# A nanobody against a Nitratidesulfovibrio Hpt domain

The target was an Hpt domain-containing protein from Nitratidesulfovibrio, possibly one domain of a longer chain. The site was a helical face of nonpolar side chains bordered by charged ones, plus a proline-rich stretch near the N-terminus.

Target sequence: GTAPPRPVSPVPPAASGGQRTEPHGHMGDDIDPFIPGLLETLDAALDDARRGRADGSTFAVQEAAARIAGKAESFGLRVLERIARCVERAATADDMEAVRDLLPELEAAVERNRIALAPRVGQATRRG

Starting nanobody: EVQLVESGGGLVQAGGSLRLSCVASGITLSGKLLAWYRQPPGNERDWVATIGKRYTEYADSVKGRFTVSRDNAKNTLYLQMNSLEPEDTATYYCWDILNDIWGQGTLVTVSS

Predicted complex (target, then binder):
């Protein structure tokens, strides 16, 4: 039949490789020079989201979450993108309670990506 | 070892109901952002529902018919599926989003 190119049952999209493996399939060594800028952008957007929550500005949270989601999408970071879109949608709905519950998840996702990508920054520096 | 194991799938008539379970071991589900996805035969995987601490969100196609919930004491995520339609036929997966851990899936078949 039309069995997709990938297995249906035992290999959810992550293939247990998770965001590190699946997204990094699109992220060969040629994106390594852009990783420091990505991490800086994610940090700045997180700070903006935190300030938006503190200020009661769901618009500011929505803008920050959208930036994180867009960068995550560009770099194939599917877990981070999914969580950022949840925050963006909650903020668009003006639901600060949901934003408050979700923002820690977004923070953790950014940190997880920082940890996963950090060796590539060091490797690029040493090779470069 | 961290695992998520789905169960509760089976064959059901259109209009019927099923409750799926996803039991975690090696991790605690409490407070986590978790999701149900489904993969219809021969198709891409579709998002079904997401649950966080005080957050739930549903795909439009299941809103009003499906309910996601969790029992922290049993470390289990649930998907209650009511008013099932043949289009709900799929393998259903639970996902610990942040940790990117998926279950093996449980097959639901809805007959006309």
């Amino acid at each position: 039949g039309t069995a997709p190119p990938r297995p249906v049952s035992p290999v959810p999209p992550a293939a247990s490789g998770g965001q590190r493996t699946e997204p990094h399939g699109h992220m060969g060594d040629d994106i390594d020079p852009f990783i420091p800028g990505l991490l800086e952008t994610l940090d700045a957007a997180l700070d903006d989201a935190r300030r938006g929550r503190a200020d009661g500005s769901t618009f500011a949270v929505q803008e920050a979450a959208a930036r994180i989601a867009g960068k995550a999408e560009s770099f194939g970071l599917r877990v981070l993108e999914r969580i950022a879109r949840c925050v963006e949608r909650a903020a668009t709905a003006d639901d600060m309670e949901a934003v408050r519950d979700l923002l820690p998840e977004l923070e953790a996702a950014v940190e997880r990506n920082r940890i996963a990508l950090a060796p590539r920054v060091g490797q690029a520096t040493r090779r470069g | 070892e961290v695992q998520l194991v789905e169960s509760g799938g089976g064959l059901v008539q259109a209009g019927g109901s099923l409750r799926l379970s996803c039991v975690a071991s090696g991790i605690t589900l409490s407070g986590k952002l978790l999701a149900w996805y489904r993969q219809p035969p021969g198709n891409e995987r579709d998002w079904v529902a997401t649950i966080g601490k005080r957050y739930t969100e549903y795909a439009d196609s299941v809103k009003g018919r499906f309910t996601v919930s969790r029992d922290n004491a049993k470390n289990t995520l649930y998907l209650q599926m009511n008013s099932l339609e043949p289009e709900d036929t799929a393998t259903y997966y639970c996902w610990d989003i942040l940790n990117d851990i998926w279950g093996q899936g449980t097959l639901v078949t809805v007959s006309s």

Nothing was measured in a lab: the structures were computed, and each effect was judged from a prediction model's assessment of the interface. Numbering runs sequentially along each chain, without an antibody scheme. Substituted residues belong to the binder, and their contact partners to the target. The modelled pose generally shifted between designs, and substitutions came in groups, so explanations are inferences.

## CDR2 and CDR3 on the helical face

The first design combined p.Gly52Leu and p.Arg54Lys in CDR2 with p.Asn99Asp in CDR3. Gly52 had no steady partner, Arg54 formed salt bridges with Glu97 and Asp101, and Asn99 grazed Arg112. The set was predicted to be helpful and became the best design so far. Leu52 packed against Asp101 and Leu102, and Asp99 paired with Arg112. Those gains probably outweighed the bridges that Lys54 gave up.

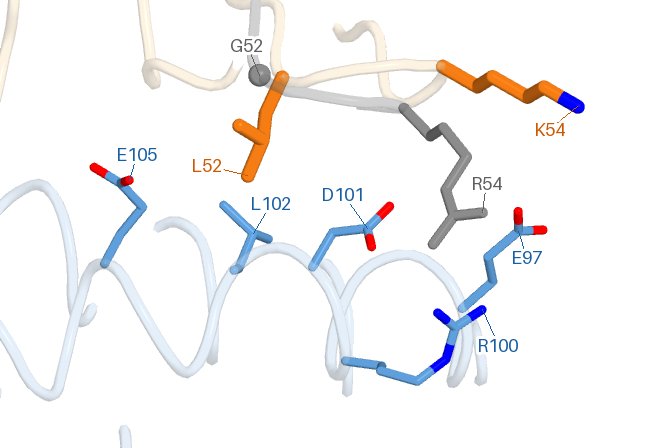
Substitutions p.Arg54Lys and p.Gly52Leu near target Glu97, Asp101 and Leu102, with old side chains gray, new ones orange and target residues blue. Only one of the repeated predictions is pictured each time, with dashes for its possible hydrogen bonds; only those that persist from model to model count as bonds in the text.

Next came p.Ile97Phe and p.Leu98Ile in CDR3. Ile97 rested on Ile83, while Leu98 covered Ile83, Ala108, Ala109 and Arg112. This pair was predicted to be very harmful and was dropped. Phe97 reached Arg82 as well as Ile83, but Ile98 kept only a backbone hydrogen bond to Arg112, suggesting that leucine's shape mattered beyond its hydrophobicity.

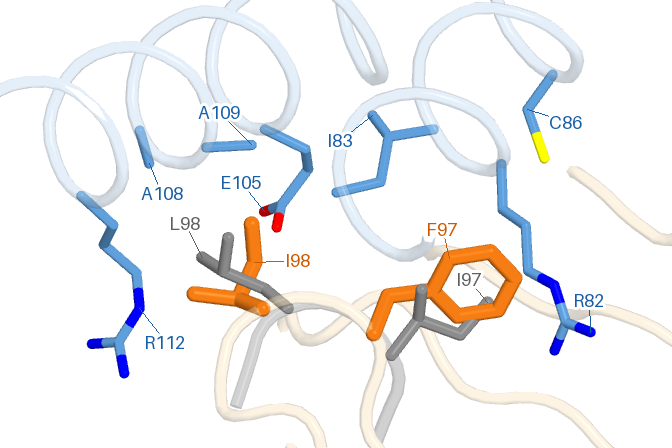
Substitutions p.Leu98Ile and p.Ile97Phe beside target Arg82, Ile83, Ala109 and Arg112.

In CDR2, p.Lys54Arg and p.Tyr55Trp replaced a lysine that skimmed Glu97 and a tyrosine lying on Ala98 and Leu102. Predicted to be helpful, both were carried forward in the best design so far. Arg54 regained its bridge to Glu97, and Trp55 extended the packing to Cys86. The larger ring plausibly covered this nonpolar patch better.

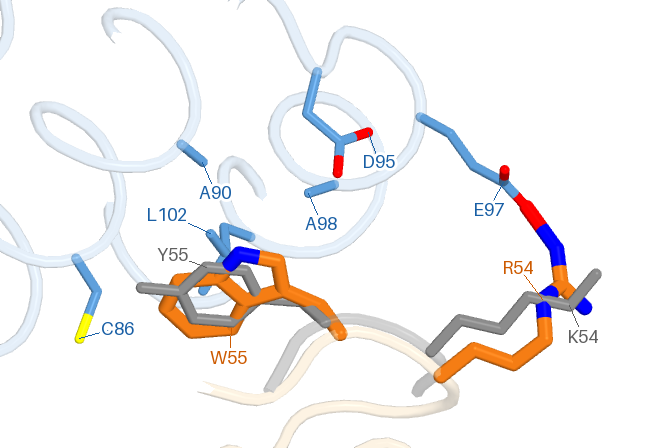
Substitutions p.Tyr55Trp and p.Lys54Arg near target Cys86, Glu97, Ala98 and Leu102, with the old binder laid onto the new pose.

## Around Arg89 and Ile83

Another design paired p.Glu57Trp in CDR2 with p.Ile97Met. Glu57 had a salt bridge to Arg89, and Ile97 sat on Arg82 and Ile83. The change was predicted to be strongly harmful. Met97 kept both partners, and Trp57 lay against Arg89 and Leu102. However, the charge pair vanished and binder Trp55 left Cys86, either of which may have been costly.

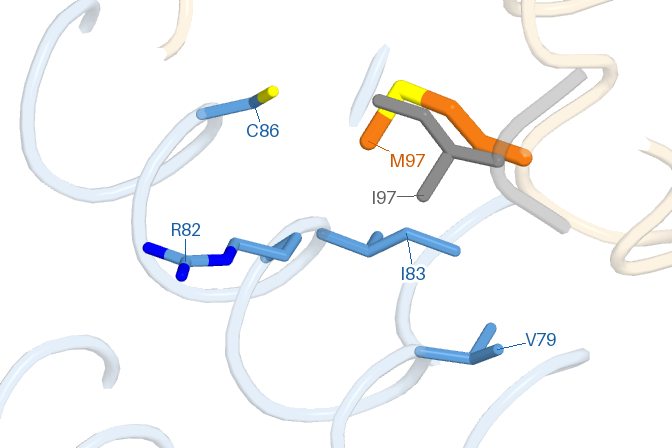
Substitution p.Ile97Met among target Val79, Arg82, Ile83 and Cys86.

Three tyrosines arrived through p.Lys53Tyr, p.Trp55Tyr and, in CDR3, p.Asp100Tyr. Lys53 had paired with Asp101, Trp55 covered Cys86, Ala98 and Leu102, and Asp100 touched Val79. Together they were predicted to be very harmful. Tyr53 traded the salt bridge for a hydrogen bond, Tyr55 moved toward Arg89 and Asp95, and Tyr100 met Pro12. Binder Leu33 also lost Leu102 and Glu105, so the new contacts apparently came at the expense of central packing.

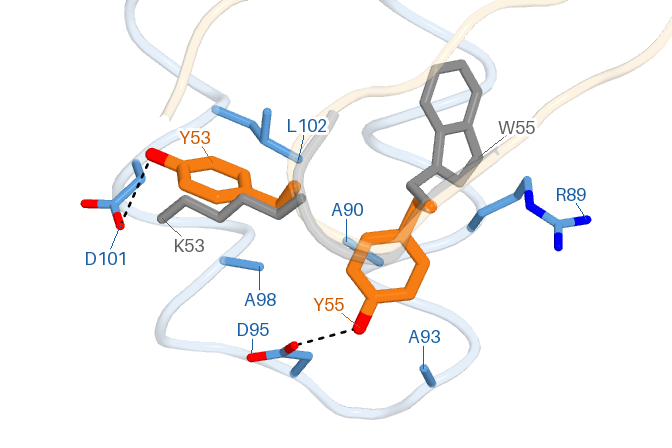
Substitutions p.Trp55Tyr and p.Lys53Tyr near target Arg89, Asp95, Asp101 and Leu102, with the old binder laid onto the new pose.

With p.Ile97Val and p.Leu98Tyr, the changes fell on Ile97, over Arg82 and Ile83, and Leu98, over Ile83, Ala108, Ala109 and Arg112. The prediction was severely harmful. Val97 hardly reached the target, Tyr98 left the nonpolar residues for Glu105 and Arg112, and binder Asp99 lost its bridge. Uncovering Ile83 probably contributed.

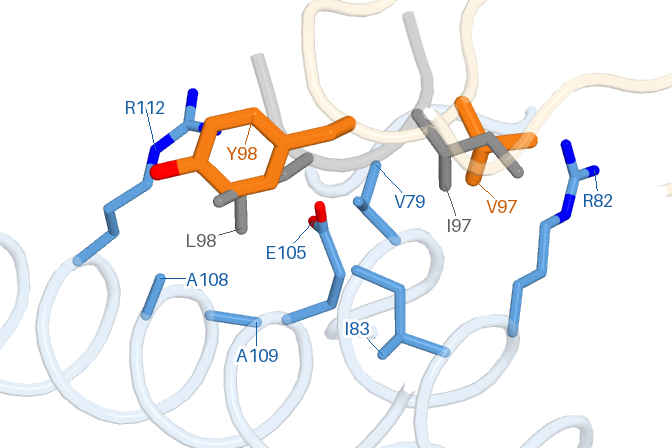
Substitutions p.Leu98Tyr and p.Ile97Val around target Ile83, Glu105 and Arg112.

The pair p.Trp55Tyr and p.Glu57Gln altered the ring on Cys86, Ala98 and Leu102 and the acid facing Arg89. It was predicted to be harmful. Tyr55 exchanged Cys86 for Ala90. Gln57 still touched Arg89 and hydrogen-bonded to the Cys86 backbone, but a neutral amide was probably a poor replacement for the charge pair.

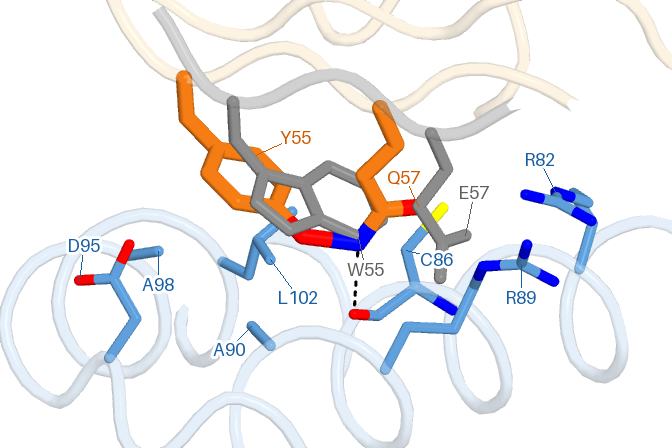
Substitutions p.Trp55Tyr and p.Glu57Gln near target Cys86, Arg89, Ala90 and Leu102.

Elsewhere in CDR2, p.Thr50Tyr and p.Arg54Asn replaced a threonine hydrogen-bonded to Arg82 and the arginine paired with Glu97. These were predicted to be highly harmful. Tyr50 kept the bond and packed on Arg82 and Cys86, whereas Asn54 found no steady partner. Binder Tyr37 lost its own bond to Arg82, perhaps because the bulky ring crowded that spot.

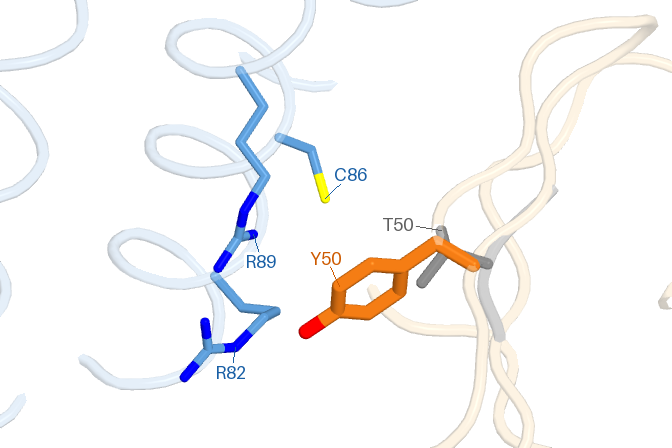
Substitution p.Thr50Tyr beside target Arg82, Cys86 and Arg89.

A further design joined p.Leu33His in CDR1 to p.Leu98Phe. Leu33 spanned Ile83, Leu102 and Glu105, and Leu98 lay on Ile83, Ala108, Ala109 and Arg112. This combination was predicted to be very harmful. Phe98 retained those partners and added Glu105, but His33 held only Ile83, and binder Lys53 lost its bridge to Asp101. A polar ring at 33 may have suited the nonpolar surface poorly.

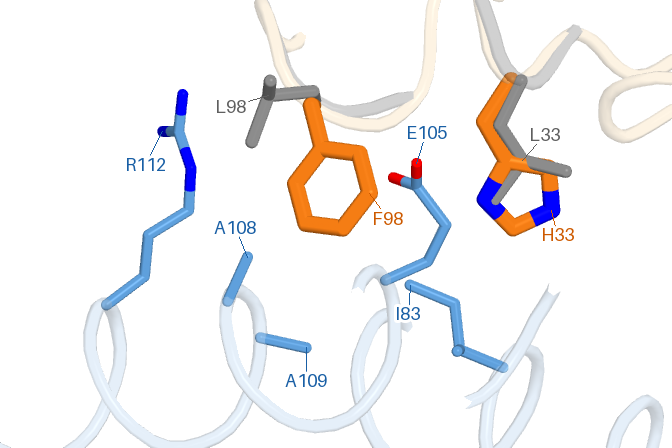
Substitutions p.Leu98Phe and p.Leu33His near target Ile83, Glu105 and Arg112, with the old binder laid onto the new pose.

## The polar rim and the nonpolar centre

Two acids changed with p.Glu57Asp and p.Asp100Asn: Glu57 was bridged to Arg89, and Asp100 rested on Val79. The pair was predicted to be helpful, giving a new best design so far. Both positions kept their partners, while binder Trp47 and the backbone of binder Tyr58 gained contacts with Arg89. The shorter acid may have drawn Arg89 closer, and a neutral amide may have been easier to place against valine.

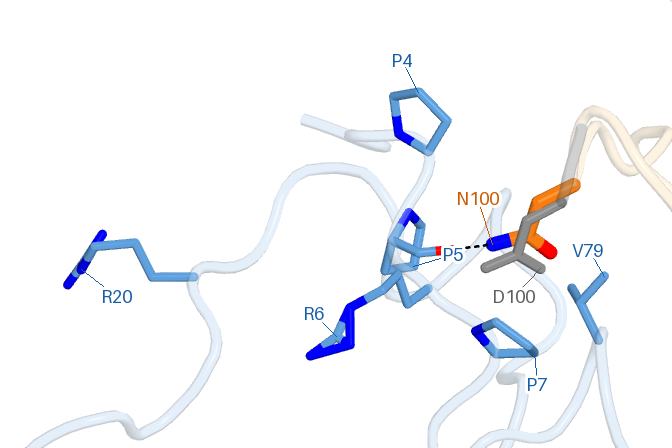
Substitution p.Asp100Asn near target Val79, Arg20 and Pro4 to Pro7.

Then came p.Leu33Ile and p.Leu98Ala. Leu33 now touched Ile83, Cys86, Leu102 and Glu105, and Leu98 still spanned Ile83, Ala108, Ala109 and Arg112. Replacing them was predicted to be harmful. Ile33 held only Cys86, Ala98 of the binder kept just its backbone bond, and binder Asp99 lost its bridge. Reduced nonpolar burial was the likely cost.

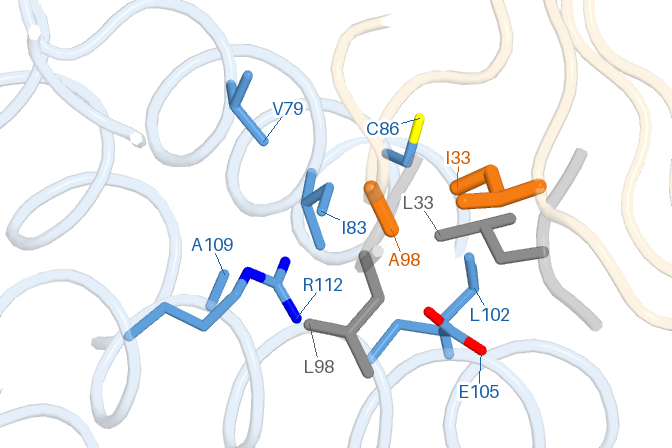
Substitutions p.Leu98Ala and p.Leu33Ile around target Ile83, Cys86, Leu102 and Arg112.

The same p.Leu33Ile, at that central leucine, was also tried with p.Asp57Gly, at the partner of Arg89. The predicted effect was harmful. Ile33 touched Ile83 and Glu105 but missed Cys86 and Leu102, and Gly57 only brushed Arg89. Thinner packing and the missing salt bridge could each have mattered.

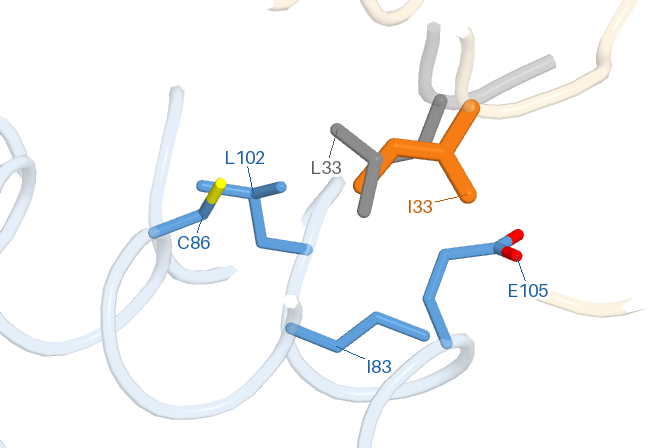
Substitution p.Leu33Ile among target Ile83, Cys86, Leu102 and Glu105.

One design carried p.Leu33Met, p.Leu98Asn and p.Asn100Tyr, changing both leucines that shared Ile83 and the asparagine on Val79. It was predicted to be harmful. Met33 kept leucine's partners, Asn98 hydrogen-bonded to Glu105 and Arg112 but left Ala108, and Tyr100 added Arg112. The new polar bonds may not have repaid the cost of burying an amide.

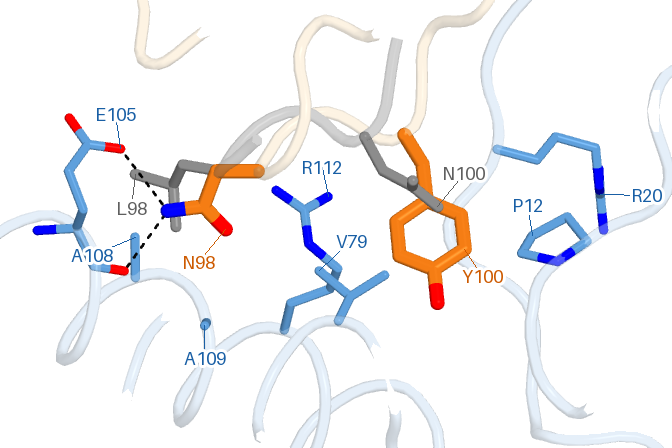
Substitutions p.Leu98Asn and p.Asn100Tyr near target Val79, Glu105, Ala109 and Arg112.

## Across the face from Arg89 to Arg112

The set p.Gly31Ser, p.Leu52Phe and p.Asp57Met replaced a CDR1 glycine grazing Glu105, the leucine on Asp101 and Leu102, and the acid on Arg89. It was predicted to be strongly harmful. Ser31 had no steady contact, Phe52 reached Glu105 as binder Leu33 lost it, and Met57 packed on Cys86 and Arg89. Once more, packing seemed unable to replace the salt bridge.

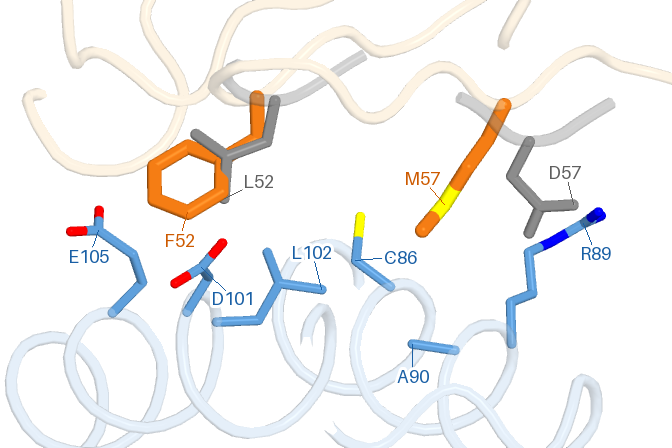
Substitutions p.Leu52Phe and p.Asp57Met near target Cys86, Arg89, Leu102 and Glu105.

Two conservative substitutions, p.Asp57Glu and p.Leu98Val, altered the partner of Arg89 and the leucine stretching from Ile83 to Arg112. They were predicted to be very harmful. Glu57 kept the bridge, but binder Trp47 and Tyr58 lost Arg89, and Val98 touched only Glu105. Valine was probably too short to fill leucine's place.

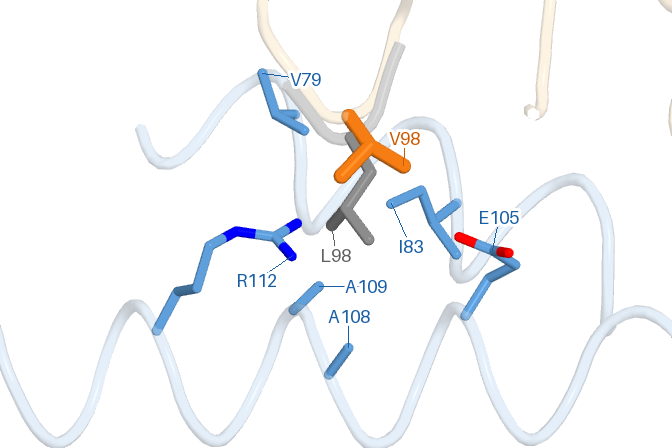
Substitution p.Leu98Val near target Ile83, Glu105, Ala109 and Arg112.

In another design, p.Trp55Lys accompanied p.Asp57Glu. Trp55 had covered Cys86, Ala90, Ala98 and Leu102, and Asp57 was paired with Arg89. The change was predicted to be severely harmful, and the model could not place the binder reliably. That left no contacts to interpret, although Glu57 had been tolerated earlier, which cast suspicion on putting lysine against a nonpolar patch.

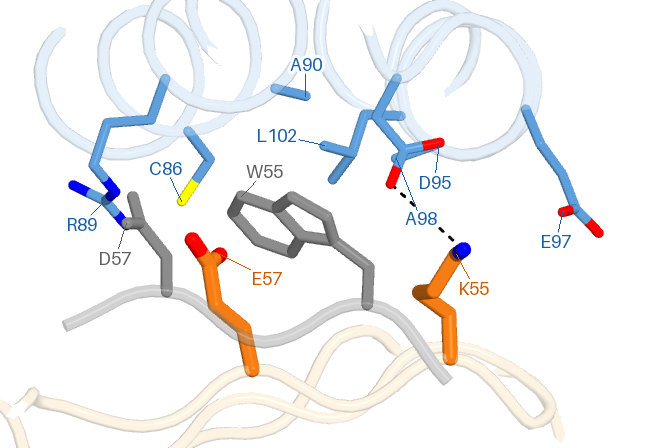
Substitutions p.Trp55Lys and p.Asp57Glu with target Cys86, Arg89, Ala98 and Leu102.

The pair p.Thr50Val and p.Leu52Met changed a threonine now resting on Cys86 and the leucine on Asp101 and Leu102. It was predicted to be harmless, with no clear gain, and was not kept. Val50 stayed on Cys86, and Met52 added Glu105 to leucine's partners. Similar sizes probably preserved the fit.

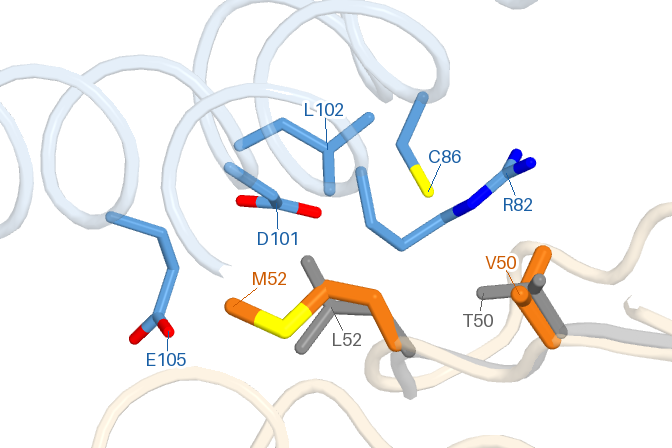
Substitutions p.Leu52Met and p.Thr50Val near target Cys86, Asp101, Leu102 and Glu105.

## What this target wants

The best design overall carried p.Gly52Leu, p.Tyr55Trp, p.Glu57Asp, p.Asn99Asp and p.Asp100Asn, with position 54 back at arginine. It was predicted to be far better than the start, and its interface was modelled with confidence.

Final sequence: EVQLVESGGGLVQAGGSLRLSCVASGITLSGKLLAWYRQPPGNERDWVATILKRWTDYADSVKGRFTVSRDNAKNTLYLQMNSLEPEDTATYYCWDILDNIWGQGTLVTVSS

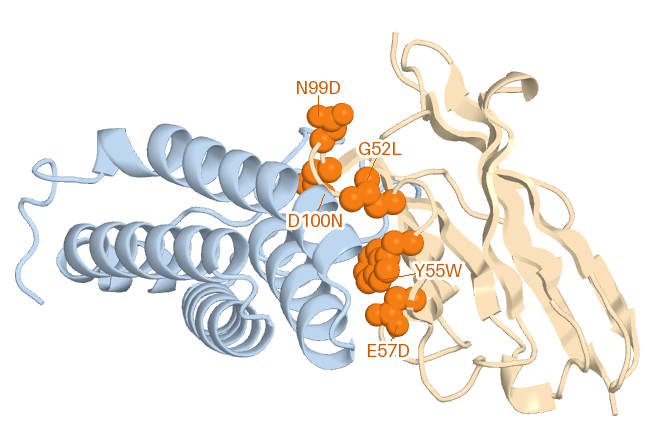
The whole final complex, with the target pale blue, the binder pale orange and side chains that differ from the start as orange spheres.

No substitution was tested alone, but the predictions favored a closely fitted nonpolar centre. Binder Leu33, Ile97 and Leu98 surrounded target Ile83, and binder Trp55 covered target Cys86, Ala90, Ala98 and Leu102. Binder position 52 suited leucine or methionine, and position 50 a small threonine or valine.

Around that centre, they favored complementary charges: binder Asp57 against target Arg89, Asp99 against Arg112, and Lys53 against Asp101. Neutral binder Asn100 sat on target Val79.

The predictions argued against removing the acid at binder position 57, replacing Trp55, or putting aromatic rings at 50 or 52. Every design that changed binder Leu33, Ile97 or Leu98 fared worse, even with a similar side chain, so at those positions the model appeared to favor exact shape as well as hydrophobicity.